The target is a DUF3291 domain-containing protein from Pseudopuniceibacterium antarcticum, or possibly one domain of it.

Its sequence is: MAMPIAAIGGLRVKAGLRRPEFFFHSLRSLLQARRAEGVIAAKVFPAENMFFSLSVWDSAASMKRFAMSGAHRRAMAASARVAVVFPFHIFDCATVPTPQEALQLWQARQRERES

The site is mostly helical. It offers a hydrophobic stretch, including L17, P20, F23, F24, L27, L30 and L31, and the positive side chains of R28, R34 and R35. Beside these lie a loop with A36 and V39, and strands with I40, K43, V44 and F51.

Our 87-residue minibinder meets this site with two helices and the loop between them, and starts as: MKEKKEKLIKEYKKTAKEYLEKFREFIAKYKKFEKKVEELAKKGFGPKSPEQKKADDEFEKEFDVLAEQSADLADKMRKLAKEIKKL

Co-folded model of the target and the binder:
Amino acid sequence: MAMPIAAIGGLRVKAGLRRPEFFFHSLRSLLQARRAEGVIAAKVFPAENMFFSLSVWDSAASMKRFAMSGAHRRAMAASARVAVVFPFHIFDCATVPTPQEALQLWQARQRERES
Amino acid sequence: MKEKKEKLIKEYKKTAKEYLEKFREFIAKYKKFEKKVEELAKKGFGPKSPEQKKADDEFEKEFDVLAEQSADLADKMRKLAKEIKKL
Repeated sequence: MAMPIAAIGGLRVKAGLRRPEFFFHSLRSLLQARRAEGVIAAKVFPAENMFFSLSVWDSAASMKRFAMSGAHRRAMAASARVAVVFPFHIFDCATVPTPQEALQLWQARQRERES
Repeated sequence: MKEKKEKLIKEYKKTAKEYLEKFREFIAKYKKFEKKVEELAKKGFGPKSPEQKKADDEFEKEFDVLAEQSADLADKMRKLAKEIKKL
């Protein structure tokens, strides 16, 4: 049986007053993710003066299909205009990670990339 | 001329405060939605269940109202910023 896959990505809005606009766009994408084939969990949360998306999928194929969808691509294009987009961290998980657990893993991965 | 610019800046700051207050309201509603989703998941209702879909639809209705109000405020701020830049 395939192990579930989690993906966590972070964005920092370039201008502080654009935070609500960015978050509203992110939430539309979140609702679409929650309806996508193969999703187990999806949520967004603020942390560290950034916005994070966390999603968990039953397979890498399911995650990739959503990532390539028109709605998600439009959301990423909109995000790139108003935010600095940081690399995603993707990892196998036996259970749905908490936001705090996923954030810690994301932060560790960013530190490895910087060294 | 200075007085006109100062009035516009004051209106911009007031509008920005309203915009951020709408954002705070939205975050609170999202947190309630998140708790509802977790509660339903603990009861065994998956993302595709009618119960989760109902919660999504109800949140989306509230989201749409707040998003429209926020867009109006953002548009007002953009227009004020353009006027200030001319002065």

Every structure and outcome here is computed from a prediction of the complex, and none is measured. Each trial changes the running best, which at first is the starting design.

What would you predict for F23W in the binder's first helix, together with D56N in its second? Probably weaker engagement, so neither is kept. Binder F23 rests against target R19, P20 and F23, while binder D56 lies against target L31 and R34 and forms a salt bridge with that arginine. The variant cannot be placed reliably, so we have no new contacts to inspect. Tryptophan needs more room and asparagine gives up the charge, and either could be responsible.

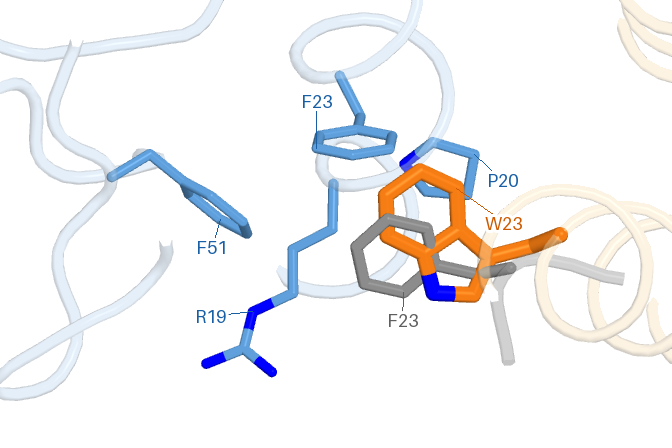
F23W beside target R19, P20, F23 and F51, with the old side chain gray, the new one orange and the target's residues blue. Only one of the repeated predictions is pictured each time, with dashes for its possible hydrogen bonds; the text goes by what most predictions agree on, which may be fewer bonds.

What is your call on F63V with A67G, both in the second helix: keep, cut or indifferent? Keep; predicted binding improves greatly, and this becomes the running best. Binder F63 lay against target F24, L27 and R28, and the smaller valine retains F24 and L27. Binder A67 also met target F24, which glycine only grazes. In the first helix, binder K22 and F26 pick up target P20, while binder L20 and F23 let go of target L17 and P20 respectively. Less bulk facing target F24 may let the helices settle better, though we cannot divide the credit between the changes.

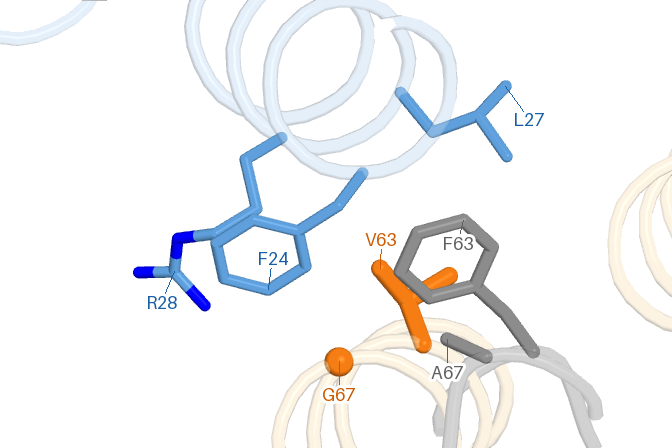
F63V and A67G with target F24, L27 and R28.

Would a variant with Y19M in the first helix and K48Y in the loop bind less well than the running best? Yes, far less well, the prediction says. Binder Y19 sits on target P20 and hydrogen-bonds to target E21, and binder K48 hydrogen-bonds to the backbone of target R34, R35 and A36. No dependable arrangement emerges for the variant. Methionine lacks tyrosine's hydroxyl, and tyrosine cannot mimic lysine's flexible, charged reach toward backbone carbonyls, so both changes are suspects.

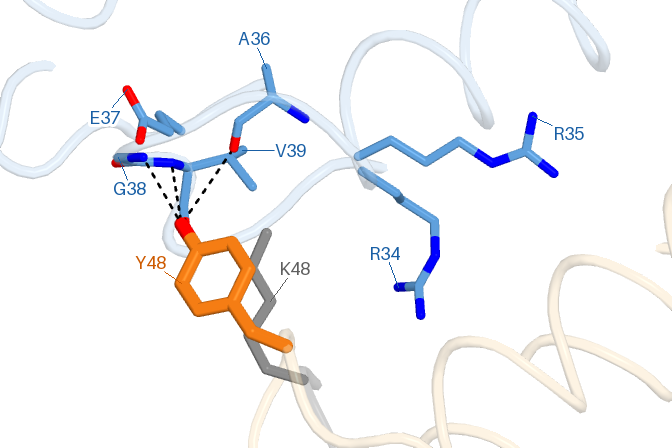
K48Y with target R34, R35, A36 and neighboring loop residues.

How would D56S alone change the binder's engagement with the target? It weakens predicted engagement sharply. The aspartate's contact with target L31 and its salt bridge to target R34 give way to a complex too uncertain to read. Serine is shorter and neutral, so this position appears to need a carboxylate facing the arginine. That fits the earlier asparagine result too.

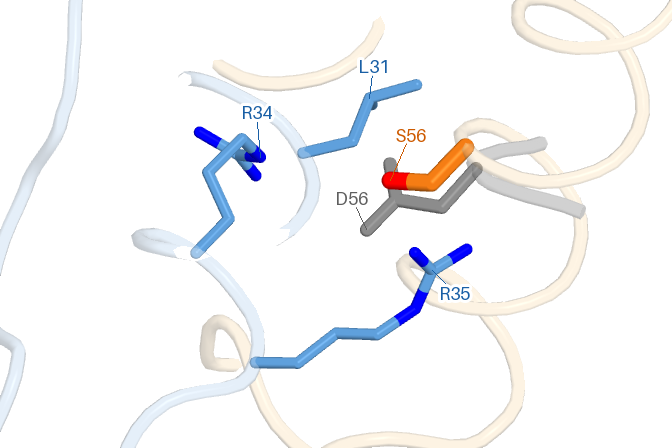
D56S with target L31, R34 and R35.

What is your best estimate for F26K in the first helix with S70F in the second: do they strengthen, weaken or preserve binding? They weaken it greatly, by this estimate. Lysine keeps binder F26's contacts with target F23 and F24 but loses P20. At binder position 70, phenylalanine keeps serine's contact with target P20 and adds E21. Touching a surface does not mean suiting it: a charge now sits among target rings, and a large ring fills a small residue's place. Either could carry the cost.

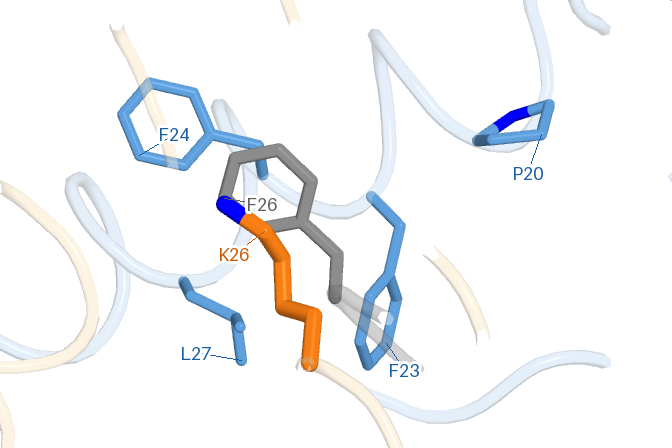
F26K with target P20, F23, F24 and L27.

What follows for target engagement from E60Q and S70W, both in the second helix? Probably much weaker engagement. Binder E60 lies against target R28 and L31 and forms salt bridges with R28 and R35. Glutamine, similar in shape but neutral, keeps only L31. Tryptophan at binder position 70 adds target F24 to P20, while binder K22 and F26 lose P20. Lost charge pairing and crowding are both plausible causes.

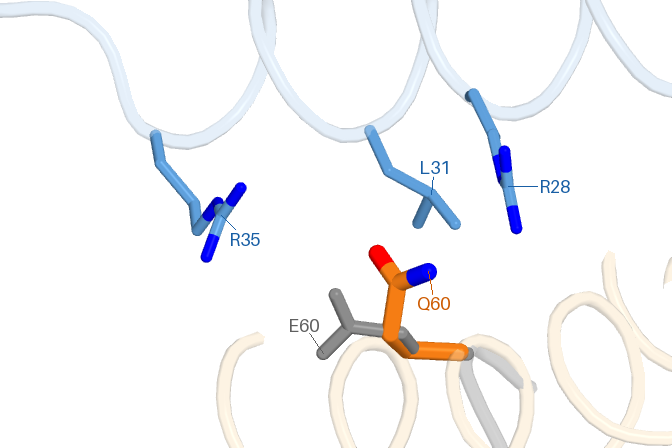
E60Q with target R28, L31 and R35.

Would you keep, cut or be indifferent to E60Q paired with D64R, one helical turn along? Cut; modelled binding worsens greatly. Again the glutamine holds only target L31. Binder D64 had its own salt bridge to target R28, and the arginine replacing it finds no lasting partner. Together the changes remove acids and add a positive charge opposite target arginines, which is probably a poor electrostatic match.

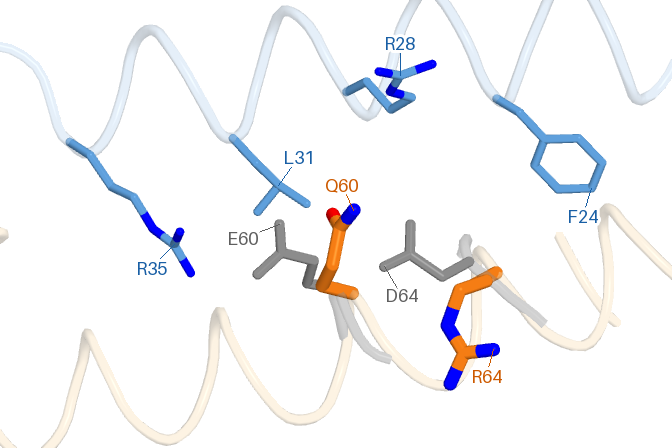
E60Q and D64R with target F24, R28, L31 and R35.

Would E60W by itself bind less well than the running best? Yes, it is expected to bind far less well. Glutamate reached across target L31 to pair with R28 and R35, whereas the tryptophan variant has no trustworthy placement. A large ring might cover the leucine, but it cannot balance the arginines' charge. Alongside the glutamine variants, this suggests that the acid matters here.

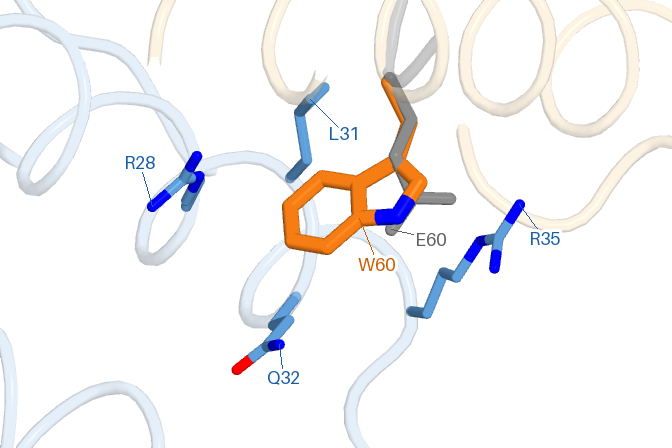
E60W with target R28, L31, Q32 and R35.

How would F26Y and F33M, both in the first helix, alter engagement? They weaken it severely in the prediction. Binder F26 meets target P20, F23 and F24, and binder F33 leans on target R34. The variant's position is too uncertain to give contacts. Tyrosine brings a hydroxyl into a hydrophobic patch, and methionine removes a flat face against which arginine can lie, but this trial cannot separate those effects.

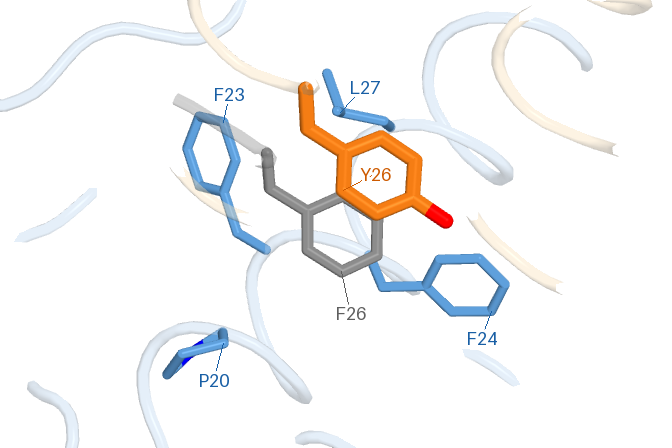
F26Y with target P20, F23, F24 and L27.

Would you estimate that K22E in the first helix, with D57T in the second, strengthens, weakens or preserves binding? Weakens, and by a lot, in this estimate. Binder K22 touched target P20, and binder D57 made a salt bridge with target R35. Neither replacement holds a steady contact, although binder Y19 and L20 now reach target L17. Losing the partner for R35 is a reasonable explanation, but the charge reversal at binder position 22 may contribute.

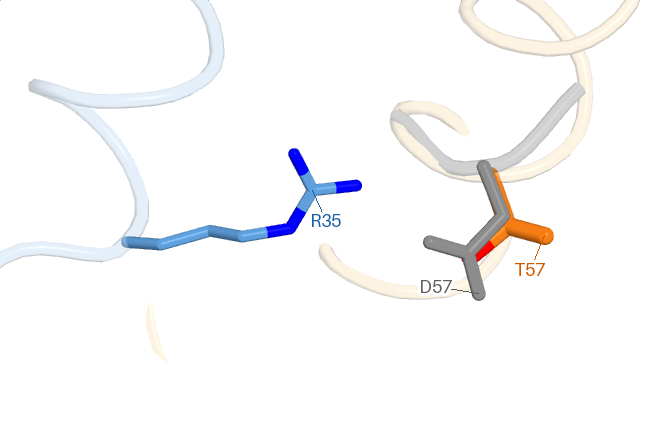
D57T with target R35.

What do you predict for F26M in the first helix with D64T in the second? Probably no real change in engagement, and the running best stands. Methionine keeps target F23 and F24 but loses P20, which binder L20 picks up along with L17. Threonine merely brushes target F24, giving up the aspartate's salt bridge to R28, and binder E60 loses its bridge to R28 too. Unless the changes offset each other, a flexible hydrophobic side chain will serve at binder position 26, and pairing with target R28 is dispensable.

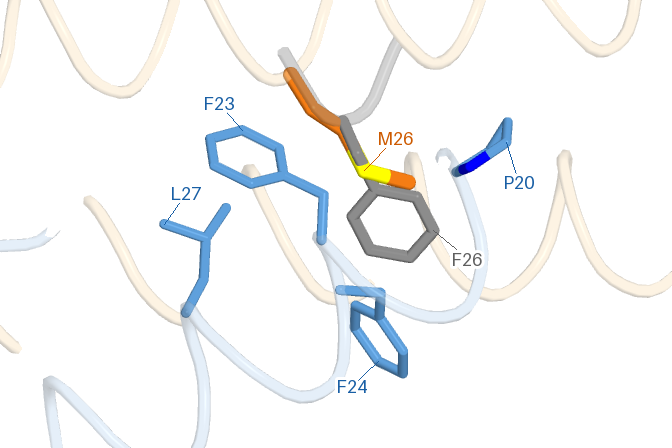
F26M with target P20, F23, F24 and L27.

Keep, cut or indifferent for V37E, in the first helix? Indifferent; computed binding is about flat, and the change is not carried forward. Valine rested against target R34, and glutamate hardly reaches it. You might expect an acid near an arginine to help, but no salt bridge appears. Charge seems to need the right geometry as well.

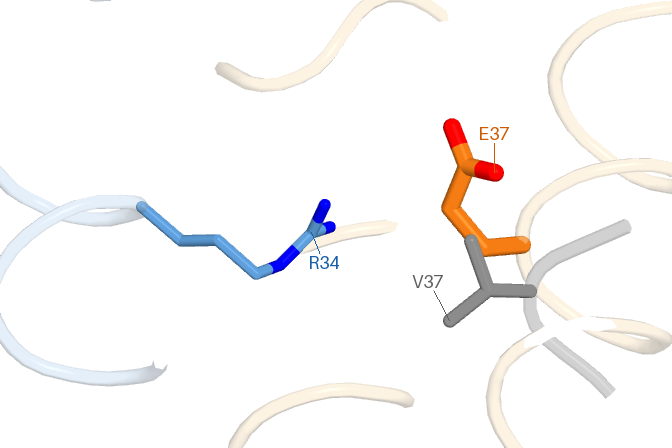
V37E with target R34.

Would the variant with P47T, in the loop, bind less well than the running best? No, it is predicted to bind better, and it becomes the running best. The proline had no lasting target contact, whereas threonine hydrogen-bonds to the backbone of target I40. Proline cannot donate a hydrogen bond and threonine can, which plausibly gives the loop another anchor. Farther away, binder Y19 and L20 gain target L17 and binder F23 gains target R19, while binder K22 and F26 leave target P20.

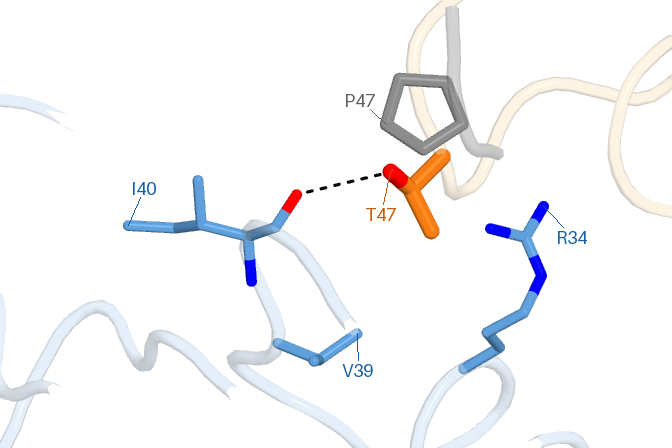
P47T with target R34, V39 and I40.

How would K22R and F23L, neighbors in the first helix, affect engagement? They weaken it, as modelled. Neither lysine nor arginine at binder position 22 holds on to the target. Binder F23 now spans target R19, P20, F23 and F51, and leucine keeps only P20 and F23. The hydrogen bond from binder T47 to target I40 also disappears. The smaller side chain at position 23 is the likelier cause, though the pair cannot establish that.

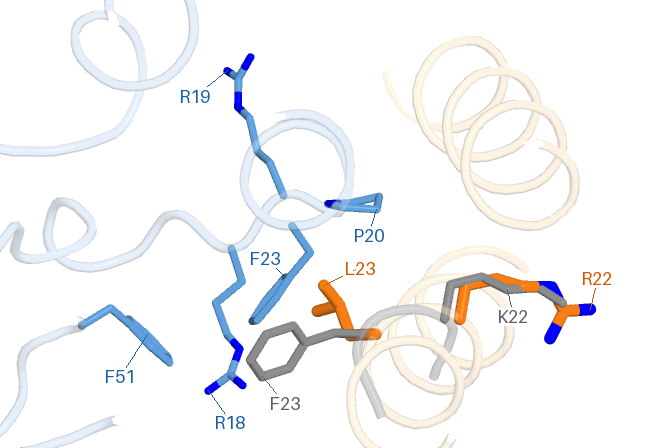
F23L and K22R with target R18, R19, P20, F23 and F51.

By your best estimate, does F33H in the first helix strengthen, weaken or preserve binding? It weakens it greatly, by this estimate. Phenylalanine lay against target R34, and histidine makes no steady contact. Its smaller, more polar ring probably makes a poorer surface for the arginine. Since the change comes alone, we can assign the loss to this position.

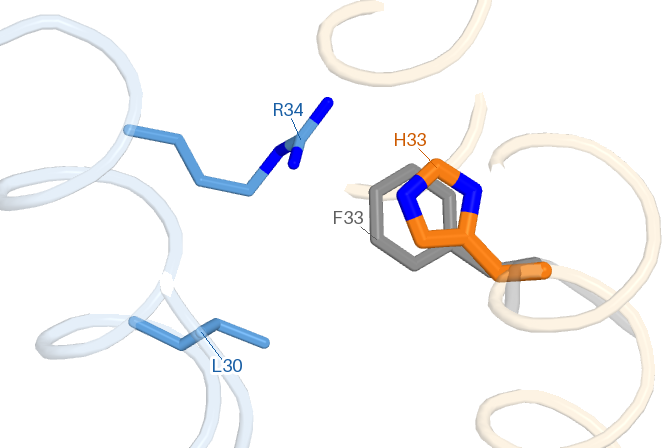
F33H with target L30 and R34.

What would you predict when F33H comes with E38D, farther along the same helix? Probably much weaker engagement. Histidine only skims target R34. Aspartate forms a salt bridge with target K43, where binder E38 had no steady contact, and binder E34 gains one with target R34. However, binder Q52 loses its hydrogen bond to R34, and binder D56 its close packing there. The new charge pairs apparently cannot make up for disturbing that arginine's surroundings.

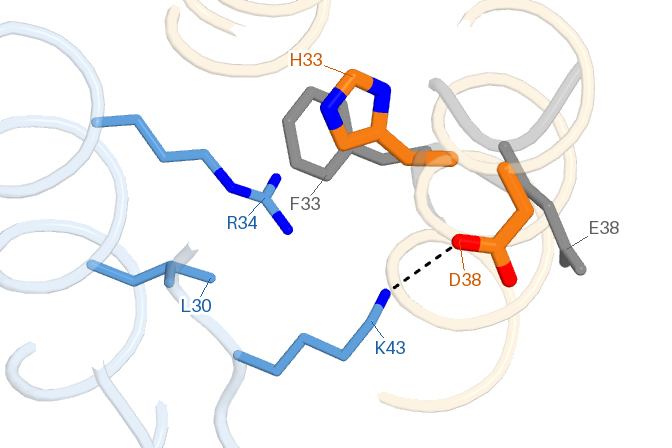
F33H and E38D with target L30, R34 and K43.

What is your call on F23L alone: keep, cut or indifferent? Cut; predicted binding worsens. Leucine retains target R19, P20 and F23 but falls short of F51, and binder Y19 and L20 lose target L17. So this change is costly even without K22R. Both leucine variants miss target F51, suggesting that phenylalanine's reach matters.

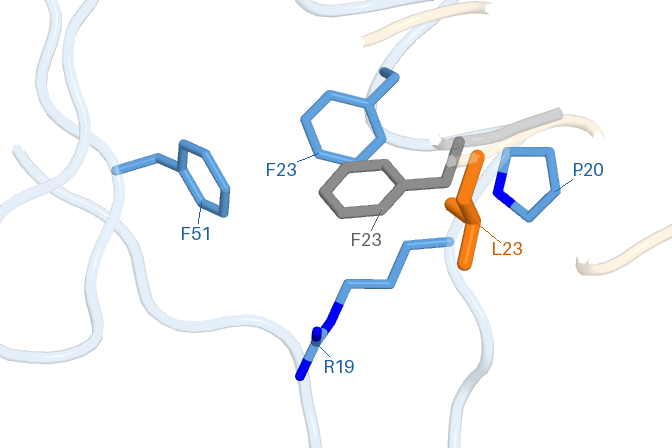
F23L with target R19, P20, F23 and F51.

Would Y19W with F26V, both in the first helix, bind less well than the running best? Yes, less well, according to the prediction. Tryptophan keeps tyrosine's contacts with target L17 and P20. Valine keeps target F23 and F24 but loses L27, and binder F23 slips off target R19 and F51. Valine may be too short where methionine was tolerated, or tryptophan may displace the helix.

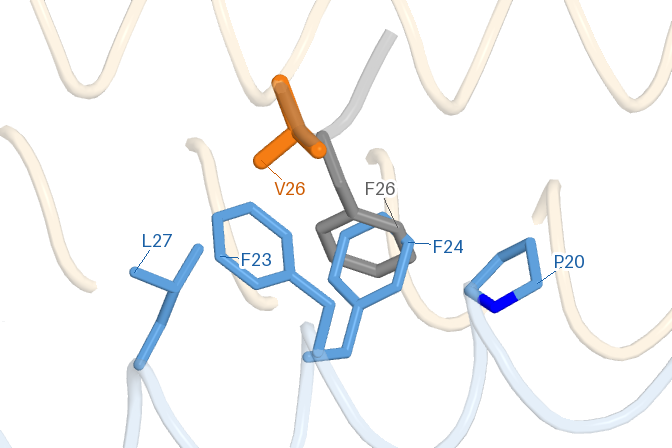
F26V with target P20, F23, F24 and L27.

The overall best carries F63V, A67G and P47T, and is predicted to bind far better than the start, with a confidently modelled interface.

Its sequence is: MKEKKEKLIKEYKKTAKEYLEKFREFIAKYKKFEKKVEELAKKGFGTKSPEQKKADDEFEKEVDVLGEQSADLADKMRKLAKEIKKL

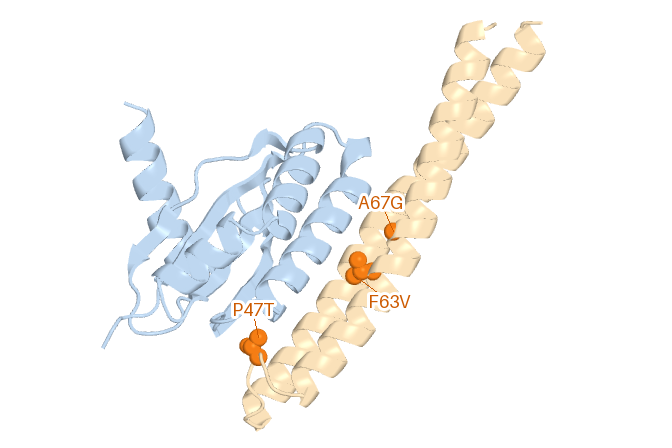
The final complex, with the target pale blue, the binder pale orange and the side chains that differ from the start as orange spheres.

What, then, does this target want from a binder? Along its hydrophobic stretch, the predictions favor a fitted set of nonpolar side chains. Binder Y19 and L20 cover target L17 and P20, phenylalanine at binder position 23 reaches target F51, and phenylalanine or perhaps methionine suits position 26. Binder Y30 and F59 cover target L27. Opposite target F24, they favor small residues, with valine at 63 and glycine at 67 supported as a pair.

Around target R34 and R35, they favor phenylalanine at binder position 33 and acids at 56 and 60, and probably at 57, while the acid at 64 looks more negotiable. In the binder's loop, they favor hydrogen-bond donors to the target's backbone: threonine at 47 and, less certainly, lysine at 48.

They argue against removing the acids facing R34 and R35, or trading the phenylalanines at binder positions 23 and 33 for smaller side chains. More tentatively, since these changes only came in pairs, they discourage polar groups at 26, positive charge at 64 and large rings at 70.